User: How can an antibody grip a surface where greasy side chains lie among both positive and negative charges? My target is a Rap1a immunity protein domain-containing protein from Comamonas, and my binder is an antibody Fv.

Target: MKTFISILMLLACGAVAAQPAPKLNERLLRAALEDSLKDADSAKFKNIRYKPSEVGLWKMCGQVNAKNGYGAYSGFERFIGFAIKNQGEPLQYLVLSIGEAAESLCAKDGLN

Starting design: VH: EVQLQQSGPELVKPGASVKISCKASGYTFTEYHMNWMKQSPEKSLEWIGEINPENGETTDNQKFKAKATLTVDKSSSTAYMQLKSLTSEDSAVYYCARDLGAYWGQGTSVTVSS VL: DIVLTQSPASLAVSLGQRATISCRASESNKYFQGKAIQWYQQKPGQPPKVLIYAASILKSGVPARFSGSGSGTDFSLNIHPVEEDDIAMYFCQQDGIDSLTFGGGTKLEIK

Computed backbone of the complex, before any changes:
Amino acid sequence: MKTFISILMLLACGAVAAQPAPKLNERLLRAALEDSLKDADSAKFKNIRYKPSEVGLWKMCGQVNAKNGYGAYSGFERFIGFAIKNQGEPLQYLVLSIGEAAESLCAKDGLN
Amino acid sequence: EVQLQQSGPELVKPGASVKISCKASGYTFTEYHMNWMKQSPEKSLEWIGEINPENGETTDNQKFKAKATLTVDKSSSTAYMQLKSLTSEDSAVYYCARDLGAYWGQGTSVTVSS
Amino acid sequence: DIVLTQSPASLAVSLGQRATISCRASESNKYFQGKAIQWYQQKPGQPPKVLIYAASILKSGVPARFSGSGSGTDFSLNIHPVEEDDIAMYFCQQDGIDSLTFGGGTKLEIK
């Protein structure tokens, strides 16, 4: 009886530690960038990487390229932020930094 | 589940050294930085420094650079902090914490007494 | 280093009322768009527990009566309605690239 109960508790606990990151939703990510970019609707993304921080929270790094104030794409820049997905809640993104600081922070976490 | 288990309380004399351990379980030890904090009764929390367990590189608060040495043992998934030349001002509770501070050890009380 | 000044140092609030704790940074954290503030709760004999990430993101499992707001240099933690379980110390904390700093703490008591 003890071994059977322990096996069940291990199975329940083990599943929580390895939750996969949510599937990328670019529309929501563009929305999270509206205050950081001149033209967030034009944003293109690549190299999106995730690192679990806790259940429902991932540190997120990637690259973004959006039109500047002159309507031109000027190249991809690194960004760092979070993906947040709590059970029963909508997916959210928060972008914390774009550019050189994000390059350093993403490299420090092995997410470049 | 992520756990950080710290070593037990220390009662030591002035001038001595102490080495506090922080054993990690429930995650890949080398993938997350380990931070150390000091909390004294008369002061808020102070950050001592952080260590990258993958390569042993540290970022130290200048205030604690001569006081604290941070190390890791990858094979045992354990971080260490050595405090040296102890004075009564070093009497505090010391914490290890992973990355963003969601996971803290239980704390290690250090009392420096003659 | 960015210095965090919390106010008040001590706060007594009646059950069911609103508690507001302020955290002022000596300068904006340009690396995190002025959002790199965590809020912690600490009860006696326990390690600090994070309530809020990045000024406003509620940690999973933290009651919705806790909320955080602010950016740049002025941040606040709100508790509404205050319950007896909220008697604790509260700290703000700021991430930097090469440093971490904490506010001096605020003791919340029930009137």
């Amino acid at each position: 009886m003890k071994t059977f109960i322990s096996i069940l508790m291990l199975l329940a606990c083990g599943a929580v530690a390895a939750q996969p990151a949510p599937k990328l939703n670019e529309r929501l990510l563009r929305a999270a960038l509206e205050d950081s970019l001149k033209d967030a609707d034009s944003a293109k993304f690549k190299n999106i990487r995730y690192k679990p921080s806790e259940v429902g929270l991932w540190k997120m790094c990637g690259q973004v390229n959006a039109k500047n104030g002159y309507g031109a794409y000027s190249g991809f820049e690194r960004f760092i932020g979070f993906a947040i997905k709590n059970q029963g809640e909508p997916l959210q993104y928060l972008v914390l930094s774009i550019g050189e600081a994000a390059e350093s922070l993403c490299a420090k976490d092995g997410l470049n | 589940e992520v756990q950080l288990q710290q070593s037990g309380p220390e009662l030591v004399k002035p001038g001595a050294s102490v080495k506090i351990s922080c054993k990690a379980s429930g995650y890949t030890f080398t993938e997350y930085h380990m931070n150390w904090m000091k909390q004294s009764p008369e002061k808020s929390l102070e950050w001592i420094g952080e260590i990258n367990p993958e390569n042993g590189e540290t970022t130290d608060n200048q205030k604690f650079k001569a006081k604290a040495t941070l190390t890791v043992d990858k094979s045992s998934s354990t971080a260490y902090m050595q405090l040296k030349s102890l004075t009564s001002e070093d009497s505090a509770v010391y914490y290890c914490a992973r990355d963003l501070g969601a996971y803290w050890g239980q704390g290690t009380s250090v009392t420096v007494s003659s | 280093d960015i210095v965090l000044t919390q106010s008040p140092a001590s706060l007594a609030v009646s059950l069911g009322q609103r508690a507001t704790i302020s955290c002022r940074a000596s300068e904006s954290n340009k690396y995190f768009q002025g959002k790199a503030i965590q809020w912690y709760q600490q009860k006696p004999g326990q390690p600090p527990k994070v309530l809020i990430y990045a000024a406003s993101i509620l940690k999973s499992g933290v009651p919705a009566r806790f909320s955080g707001s602010g950016s740049g240099t002025d941040f606040s933690l709100n508790i509404h309605p205050v319950e007896e379980d909220d008697i604790a110390m509260y700290f703000c904390q700021q991430d930097g690239i090469d440093s971490l700093t904490f506010g001096g703490g605020t003791k919340l008591e029930i009137k």

Advisor: It has to cover nonpolar target residues such as F82, L96 and L105 while accommodating basic K51, K59 and K108 and acidic E54 and D109. Nothing here is measured in a lab: structures are computed, and each effect is judged from the predicted interface. Numbering runs sequentially along each chain, not by an antibody scheme.

User: I only have budget for mutants that improve binding. Does heavy-chain E50K qualify?

Advisor: It doesn't; predicted binding is flat. This CDR-H2 glutamate forms a salt bridge with target K108, while lysine finds no steady partner. The bridge seems dispensable, and the starting sequence remains the working design.

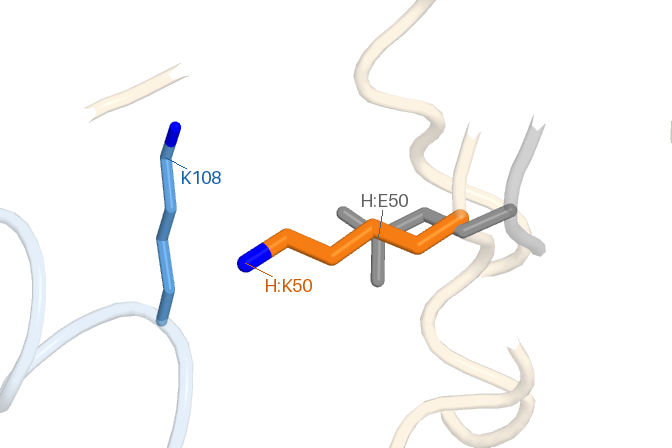
Heavy-chain E50K beside target K108, with the old side chain gray, the new one orange and the target blue. Throughout, dashed lines are the polar contacts of just the one model drawn; the text follows the consensus of the predictions, so the two can differ.

User: Is the light-chain K59R mutant a stronger binder than the working design, or a weaker one?

Advisor: Stronger, by prediction, and it becomes the working design. Both CDR-L2 residues lie against target E54 and form a salt bridge with it. Arginine's broad, flat charged group may fit the carboxylate better, though the contacts don't establish that. The pose shifts, and light-chain I97 leaves target L105.

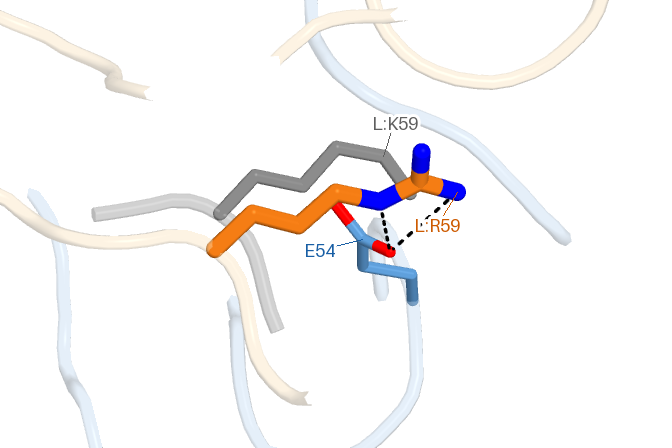
Light-chain K59R beside target E54.

User: Is binding impaired by heavy-chain N35Y with light-chain Y31W?

Advisor: No, it's predicted to be preserved, and neither swap is kept. The CDR-H1 tyrosine only grazes target K108, where asparagine has no steady contact. The CDR-L1 tryptophan repeats the old backbone hydrogen bond to target S97 and packing against A101. As the pose shifts, heavy-chain A102 meets target E54 and light-chain Q33 leaves target L96.

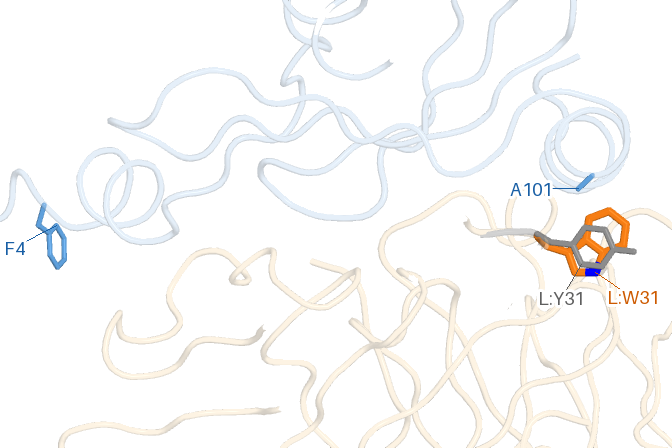
Light-chain Y31W with target F4 and A101.

User: True or false: heavy-chain G26V binds less tightly than the working design.

Advisor: False; modelled binding is roughly equal, so glycine stays. Neither residue at this CDR-H1 position holds the target, which may explain the indifference, although a shifted pose brings heavy-chain Y32 against target P52.

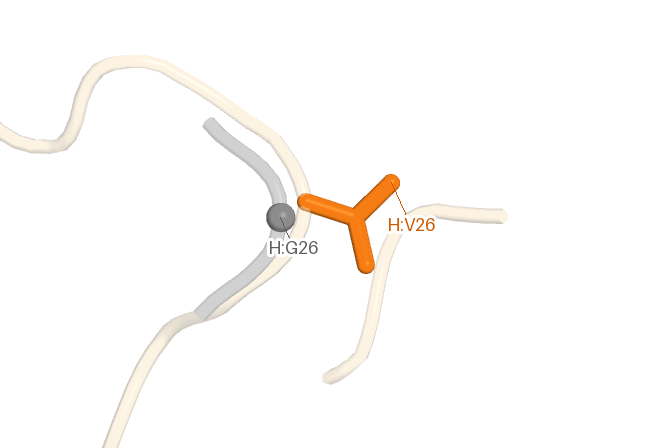
Heavy-chain G26V, with no target residue near enough to draw.

User: Does light-chain Y53F with light-chain L100R earn a place in my budget?

Advisor: It doesn't; computed binding is level, and both are set aside. Without its hydroxyl, framework position 53 loses its hydrogen bond and packing with target E54, keeps L57, and reaches F82 and L94. Nonpolar contact may offset the polar loss. CDR-L3 position 100 has no steady contact either way. The pose moves, bringing heavy-chain A102 onto target E54 and light-chain I97 onto target L105.

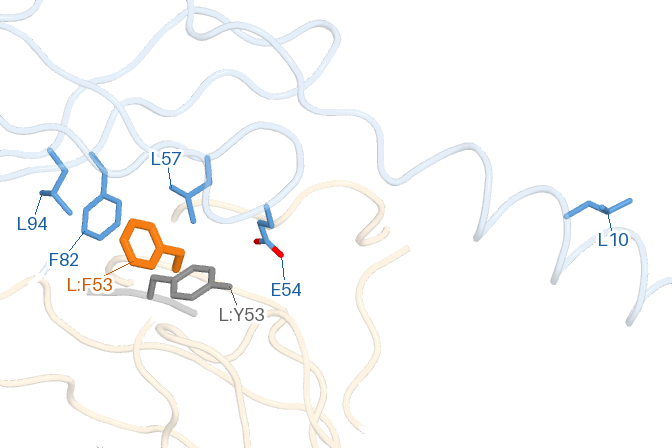
Light-chain Y53F among target E54, L57, F82 and L94.

User: Which describes heavy-chain Y32T, stronger or weaker?

Advisor: A weaker predicted binder, so tyrosine stays. In CDR-H1 it rests against target K51 and hydrogen-bonds to the backbone of P52. Threonine merely brushes P52 in a shifted pose, probably because it is too short to do either job.

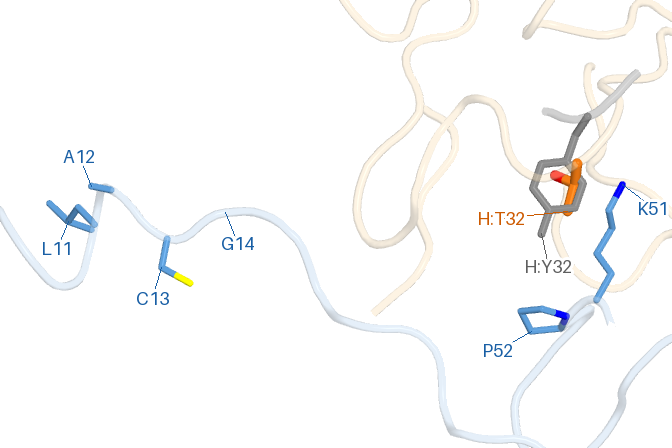
Heavy-chain Y32T with target residues including K51 and P52.

User: Do light-chain Q33L and I97Y together impair binding?

Advisor: Not at all; predicted binding is enhanced, and both join the working design. The pose shifts, and in CDR-L1 leucine gives up glutamine's hydrogen bond to target S36, extends its packing from L96 to S97, and pairs backbone to backbone with L96. In CDR-L3, tyrosine reaches target S104 and L105, where isoleucine has no steady contact. Better coverage of the strand, the helix or both could explain the gain.

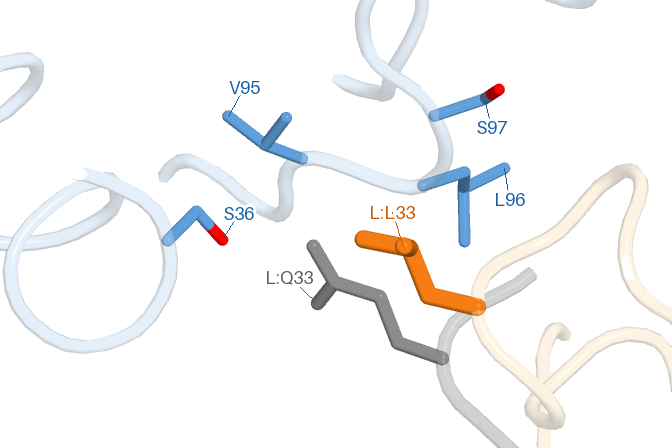
Light-chain Q33L with target S36, V95, L96 and S97.

User: True or false: heavy-chain E31L with heavy-chain D99E loosens binding.

Advisor: False; this mutant is predicted to bind more tightly and becomes the working design. CDR-H1 position 31 keeps its backbone hydrogen bond to target K51. In CDR-H3, aspartate by now lacks its starting salt bridge to target K59, whereas glutamate bridges to K51 and K59. Both acids sit near the like-charged target D109. Extra reach plausibly helps, but neither swap is tested alone.

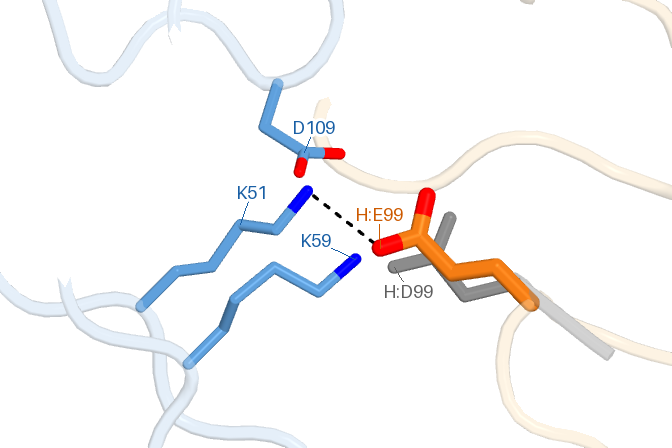
Heavy-chain D99E with target K51, K59 and D109.

User: Does heavy-chain Y103K qualify for the budget?

Advisor: It doesn't; predicted binding falls sharply, and the swap is dropped. This CDR-H3 tyrosine lies against target E54. Lysine makes no lasting contact despite its complementary charge, and the pose shifts. The ring's surface appears more useful here than a positive charge.

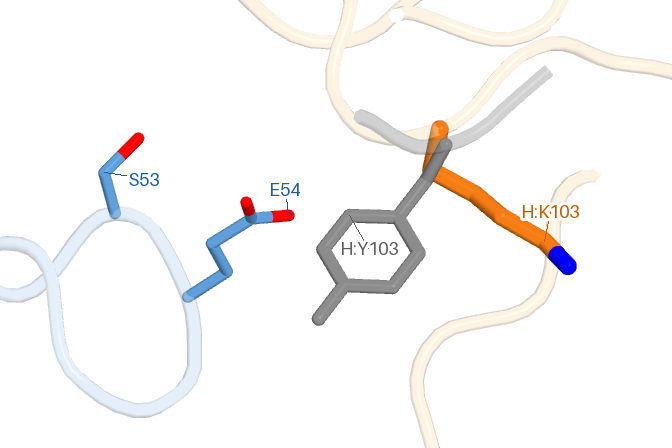
Heavy-chain Y103K with target S53 and E54.

User: Does light-chain Y97V make a stronger binder or a weaker one?

Advisor: A weaker one in the model, so tyrosine stays. In the working design it now covers target S104, L105 and K108, with a backbone hydrogen bond to K108. Valine only skims K108 and is probably too small to span this stretch of helix.

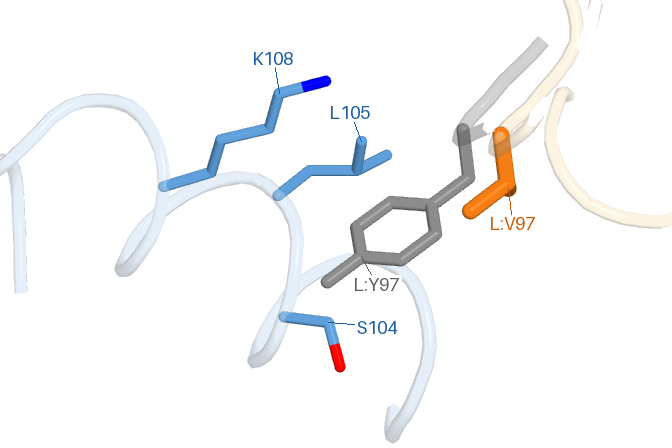
Light-chain Y97V with target S104, L105 and K108.

User: Is binding impaired when light-chain R59K accompanies light-chain Y97V?

Advisor: Yes, it's predicted to be impaired, and neither is kept. Lysine retains the salt bridge to target E54 but loses arginine's packing, while light-chain S60 gains a backbone hydrogen bond to that glutamate. Valine trades tyrosine's hold on the helix for glancing contact with target A101, L105 and K108. Since Y97V hurts alone, lysine's share is unclear.

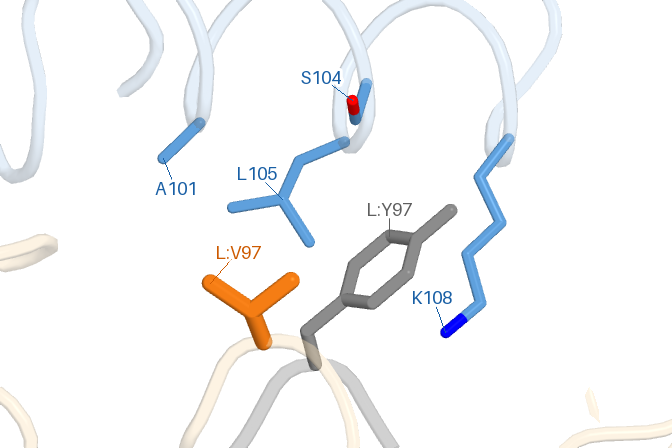
Light-chain Y97V with target A101, S104, L105 and K108.

User: True or false: heavy-chain R98N binds less tightly than the working design.

Advisor: True, far less tightly by prediction, so arginine stays. From CDR-H3 it hydrogen-bonds to the backbone of target S53, while asparagine holds nothing steadily. Asparagine can donate hydrogen bonds too, so the missing ingredient is likely arginine's length or charge.

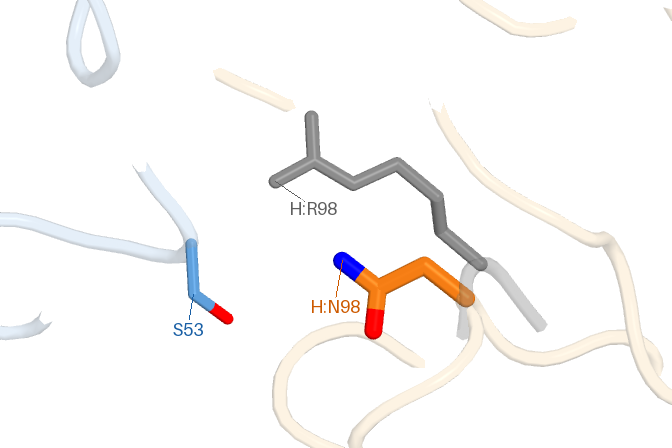
Heavy-chain R98N beside target S53.

User: Is light-chain L33M worth my budget?

Advisor: No; expected binding is flat, and leucine stays. Methionine still lies against target L96 and S97 but loses V95 and the backbone pairing with L96. Meanwhile, light-chain K35 gains contact with target L96. Either nonpolar side chain seems acceptable along this strand.

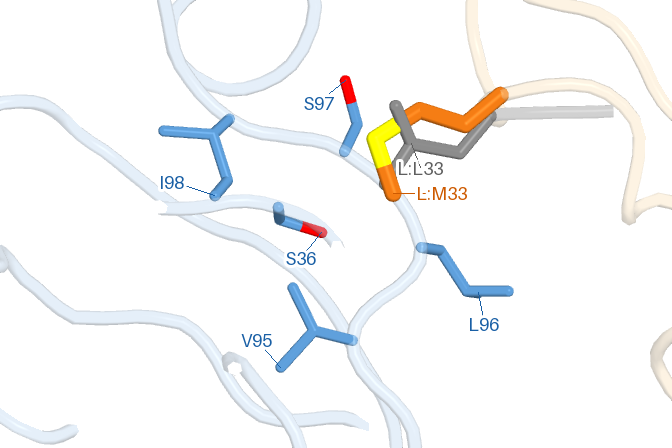
Light-chain L33M with target residues including V95, L96 and S97.

User: Stronger or weaker with light-chain K35Y?

Advisor: Neither; it's predicted to bind equivalently and isn't adopted. Both CDR-L1 residues rest on target L94, suggesting that lysine's hydrocarbon stem serves about as well as a ring.

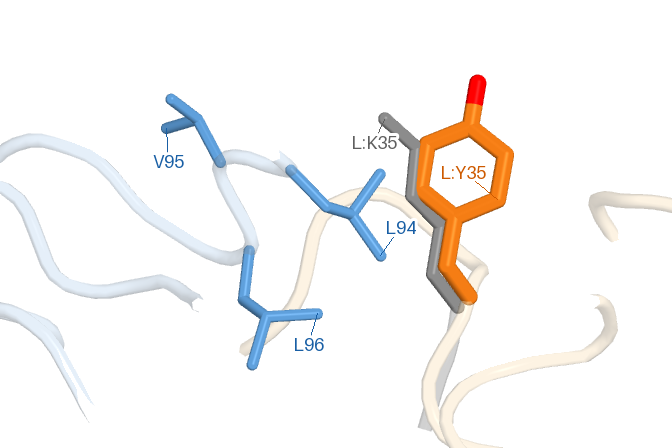
Light-chain K35Y with target L94, V95 and L96.

User: Is binding impaired by heavy-chain L100W with light-chain Y31L?

Advisor: Yes, severely in the prediction, and both are discarded. The CDR-H3 tryptophan keeps leucine's contact with target F82 and adds K59. The CDR-L1 leucine keeps tyrosine's backbone hydrogen bond to target S97 and packing against A101. These contacts don't explain the drop, and neither swap can be singled out.

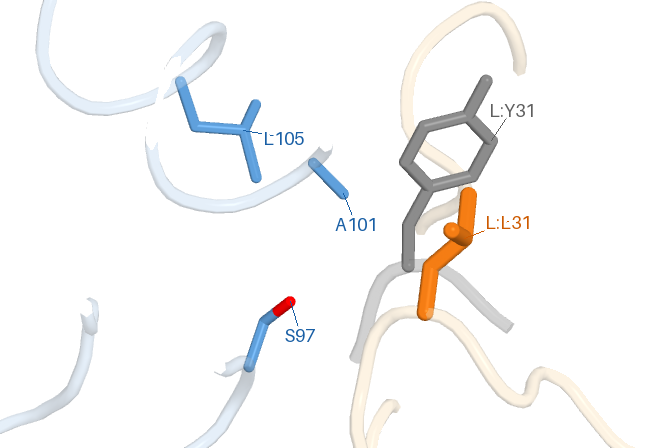
Light-chain Y31L with target S97, A101 and L105.

User: True or false: heavy-chain E99Y with light-chain S60H weakens binding.

Advisor: True; modelled binding is weaker, so the working design stands. Tyrosine loses glutamate's salt bridges to target K51 and K59 and only brushes K59 and D109. In CDR-L2, serine and histidine alike graze target V55 and N86. The lost charge pairing is the likelier cause, though it isn't isolated.

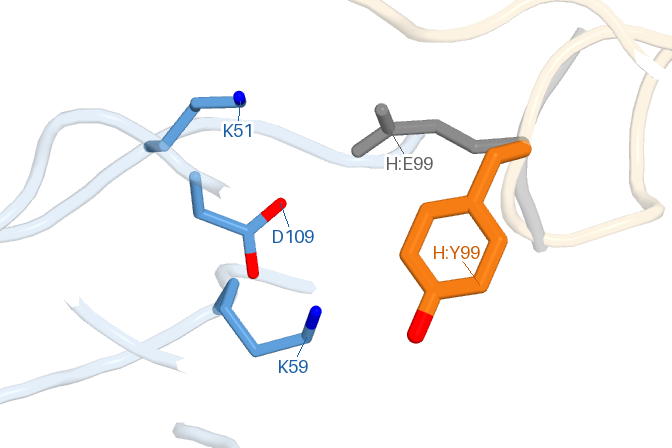
Heavy-chain E99Y with target K51, K59 and D109.

User: Does heavy-chain H33R with light-chain R59K qualify as an improvement worth funding?

Advisor: It doesn't; predicted binding is about the same, and neither is carried forward. Like histidine, the CDR-H1 arginine lies against target K108. It adds a salt bridge to target D109 but sits near positive K51, K59 and K108, so attraction and repulsion may cancel. The light-chain lysine keeps the bridge to target E54 without the packing.

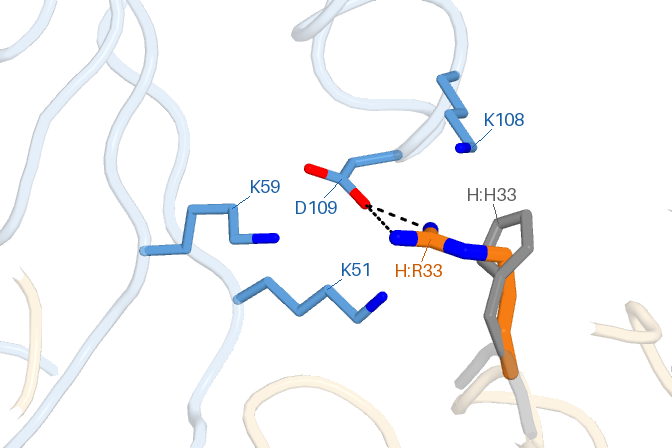
Heavy-chain H33R among target K51, K59, K108 and D109.

User: Which better describes heavy-chain Y103L, a stronger binder or a weaker one?

Advisor: A weaker one, as computed, so tyrosine stays. Leucine loses the packing against target E54, although heavy-chain L31 gains contact with target K51. With lysine also losing that packing, the position appears to need the ring's shape or size, beyond simple greasiness.

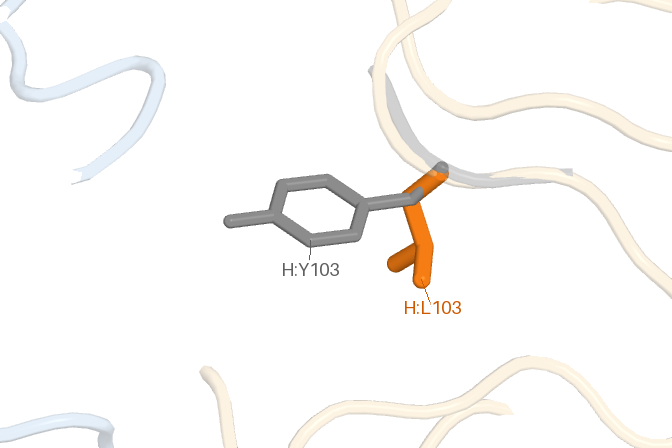
Heavy-chain Y103L, with the old binder laid onto the new pose and no target residue near enough to draw.

User: Which design is best overall?

Advisor: The one carrying heavy-chain E31L and D99E with light-chain Q33L, K59R and I97Y. It is predicted to be far better than the start, with moderate confidence in its modelled interface.

Final design: VH: EVQLQQSGPELVKPGASVKISCKASGYTFTLYHMNWMKQSPEKSLEWIGEINPENGETTDNQKFKAKATLTVDKSSSTAYMQLKSLTSEDSAVYYCARELGAYWGQGTSVTVSS VL: DIVLTQSPASLAVSLGQRATISCRASESNKYFLGKAIQWYQQKPGQPPKVLIYAASILRSGVPARFSGSGSGTDFSLNIHPVEEDDIAMYFCQQDGYDSLTFGGGTKLEIK

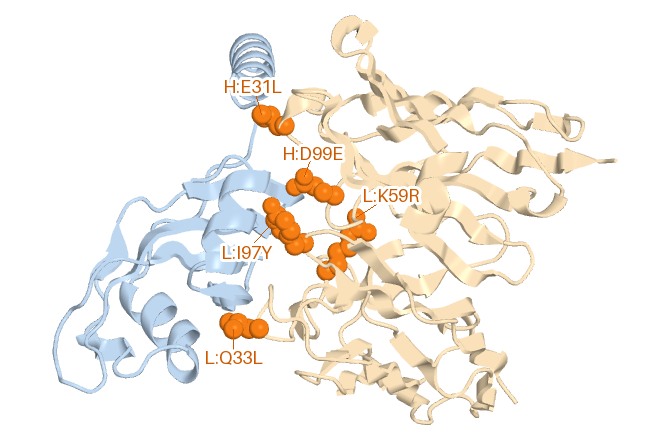
The whole final complex, with the target pale blue, the binder pale orange and side chains that differ from the start as orange spheres.

User: What does this target want from a binder?

Advisor: Along the target strand from K51 to E54, the predictions favor tyrosines at heavy-chain 32 and 103, arginine at heavy-chain 98 to reach the backbone, and arginine at light-chain 59 against target E54, although lysine there is tolerated in one pairing. They also favor glutamate at heavy-chain 99 between target K51 and K59, on evidence from paired swaps only.

Over the nonpolar surface, they favor tyrosine at light-chain 97 across the helix around target L105, and accept leucine or methionine at light-chain 33 beside target L96. Heavy-chain L100 and light-chain F32 and I57 complete the modelled cover, though none is tested alone.

They argue against shortening heavy-chain Y32 or R98 or light-chain Y97, removing the ring of heavy-chain Y103, or combining heavy-chain L100W with light-chain Y31L. A salt bridge alone is no guarantee: losing the one to target K108 changes little, as does the mutant that gains one to target D109. The predictions favor side chains whose length and shape, as well as charge, suit their partners.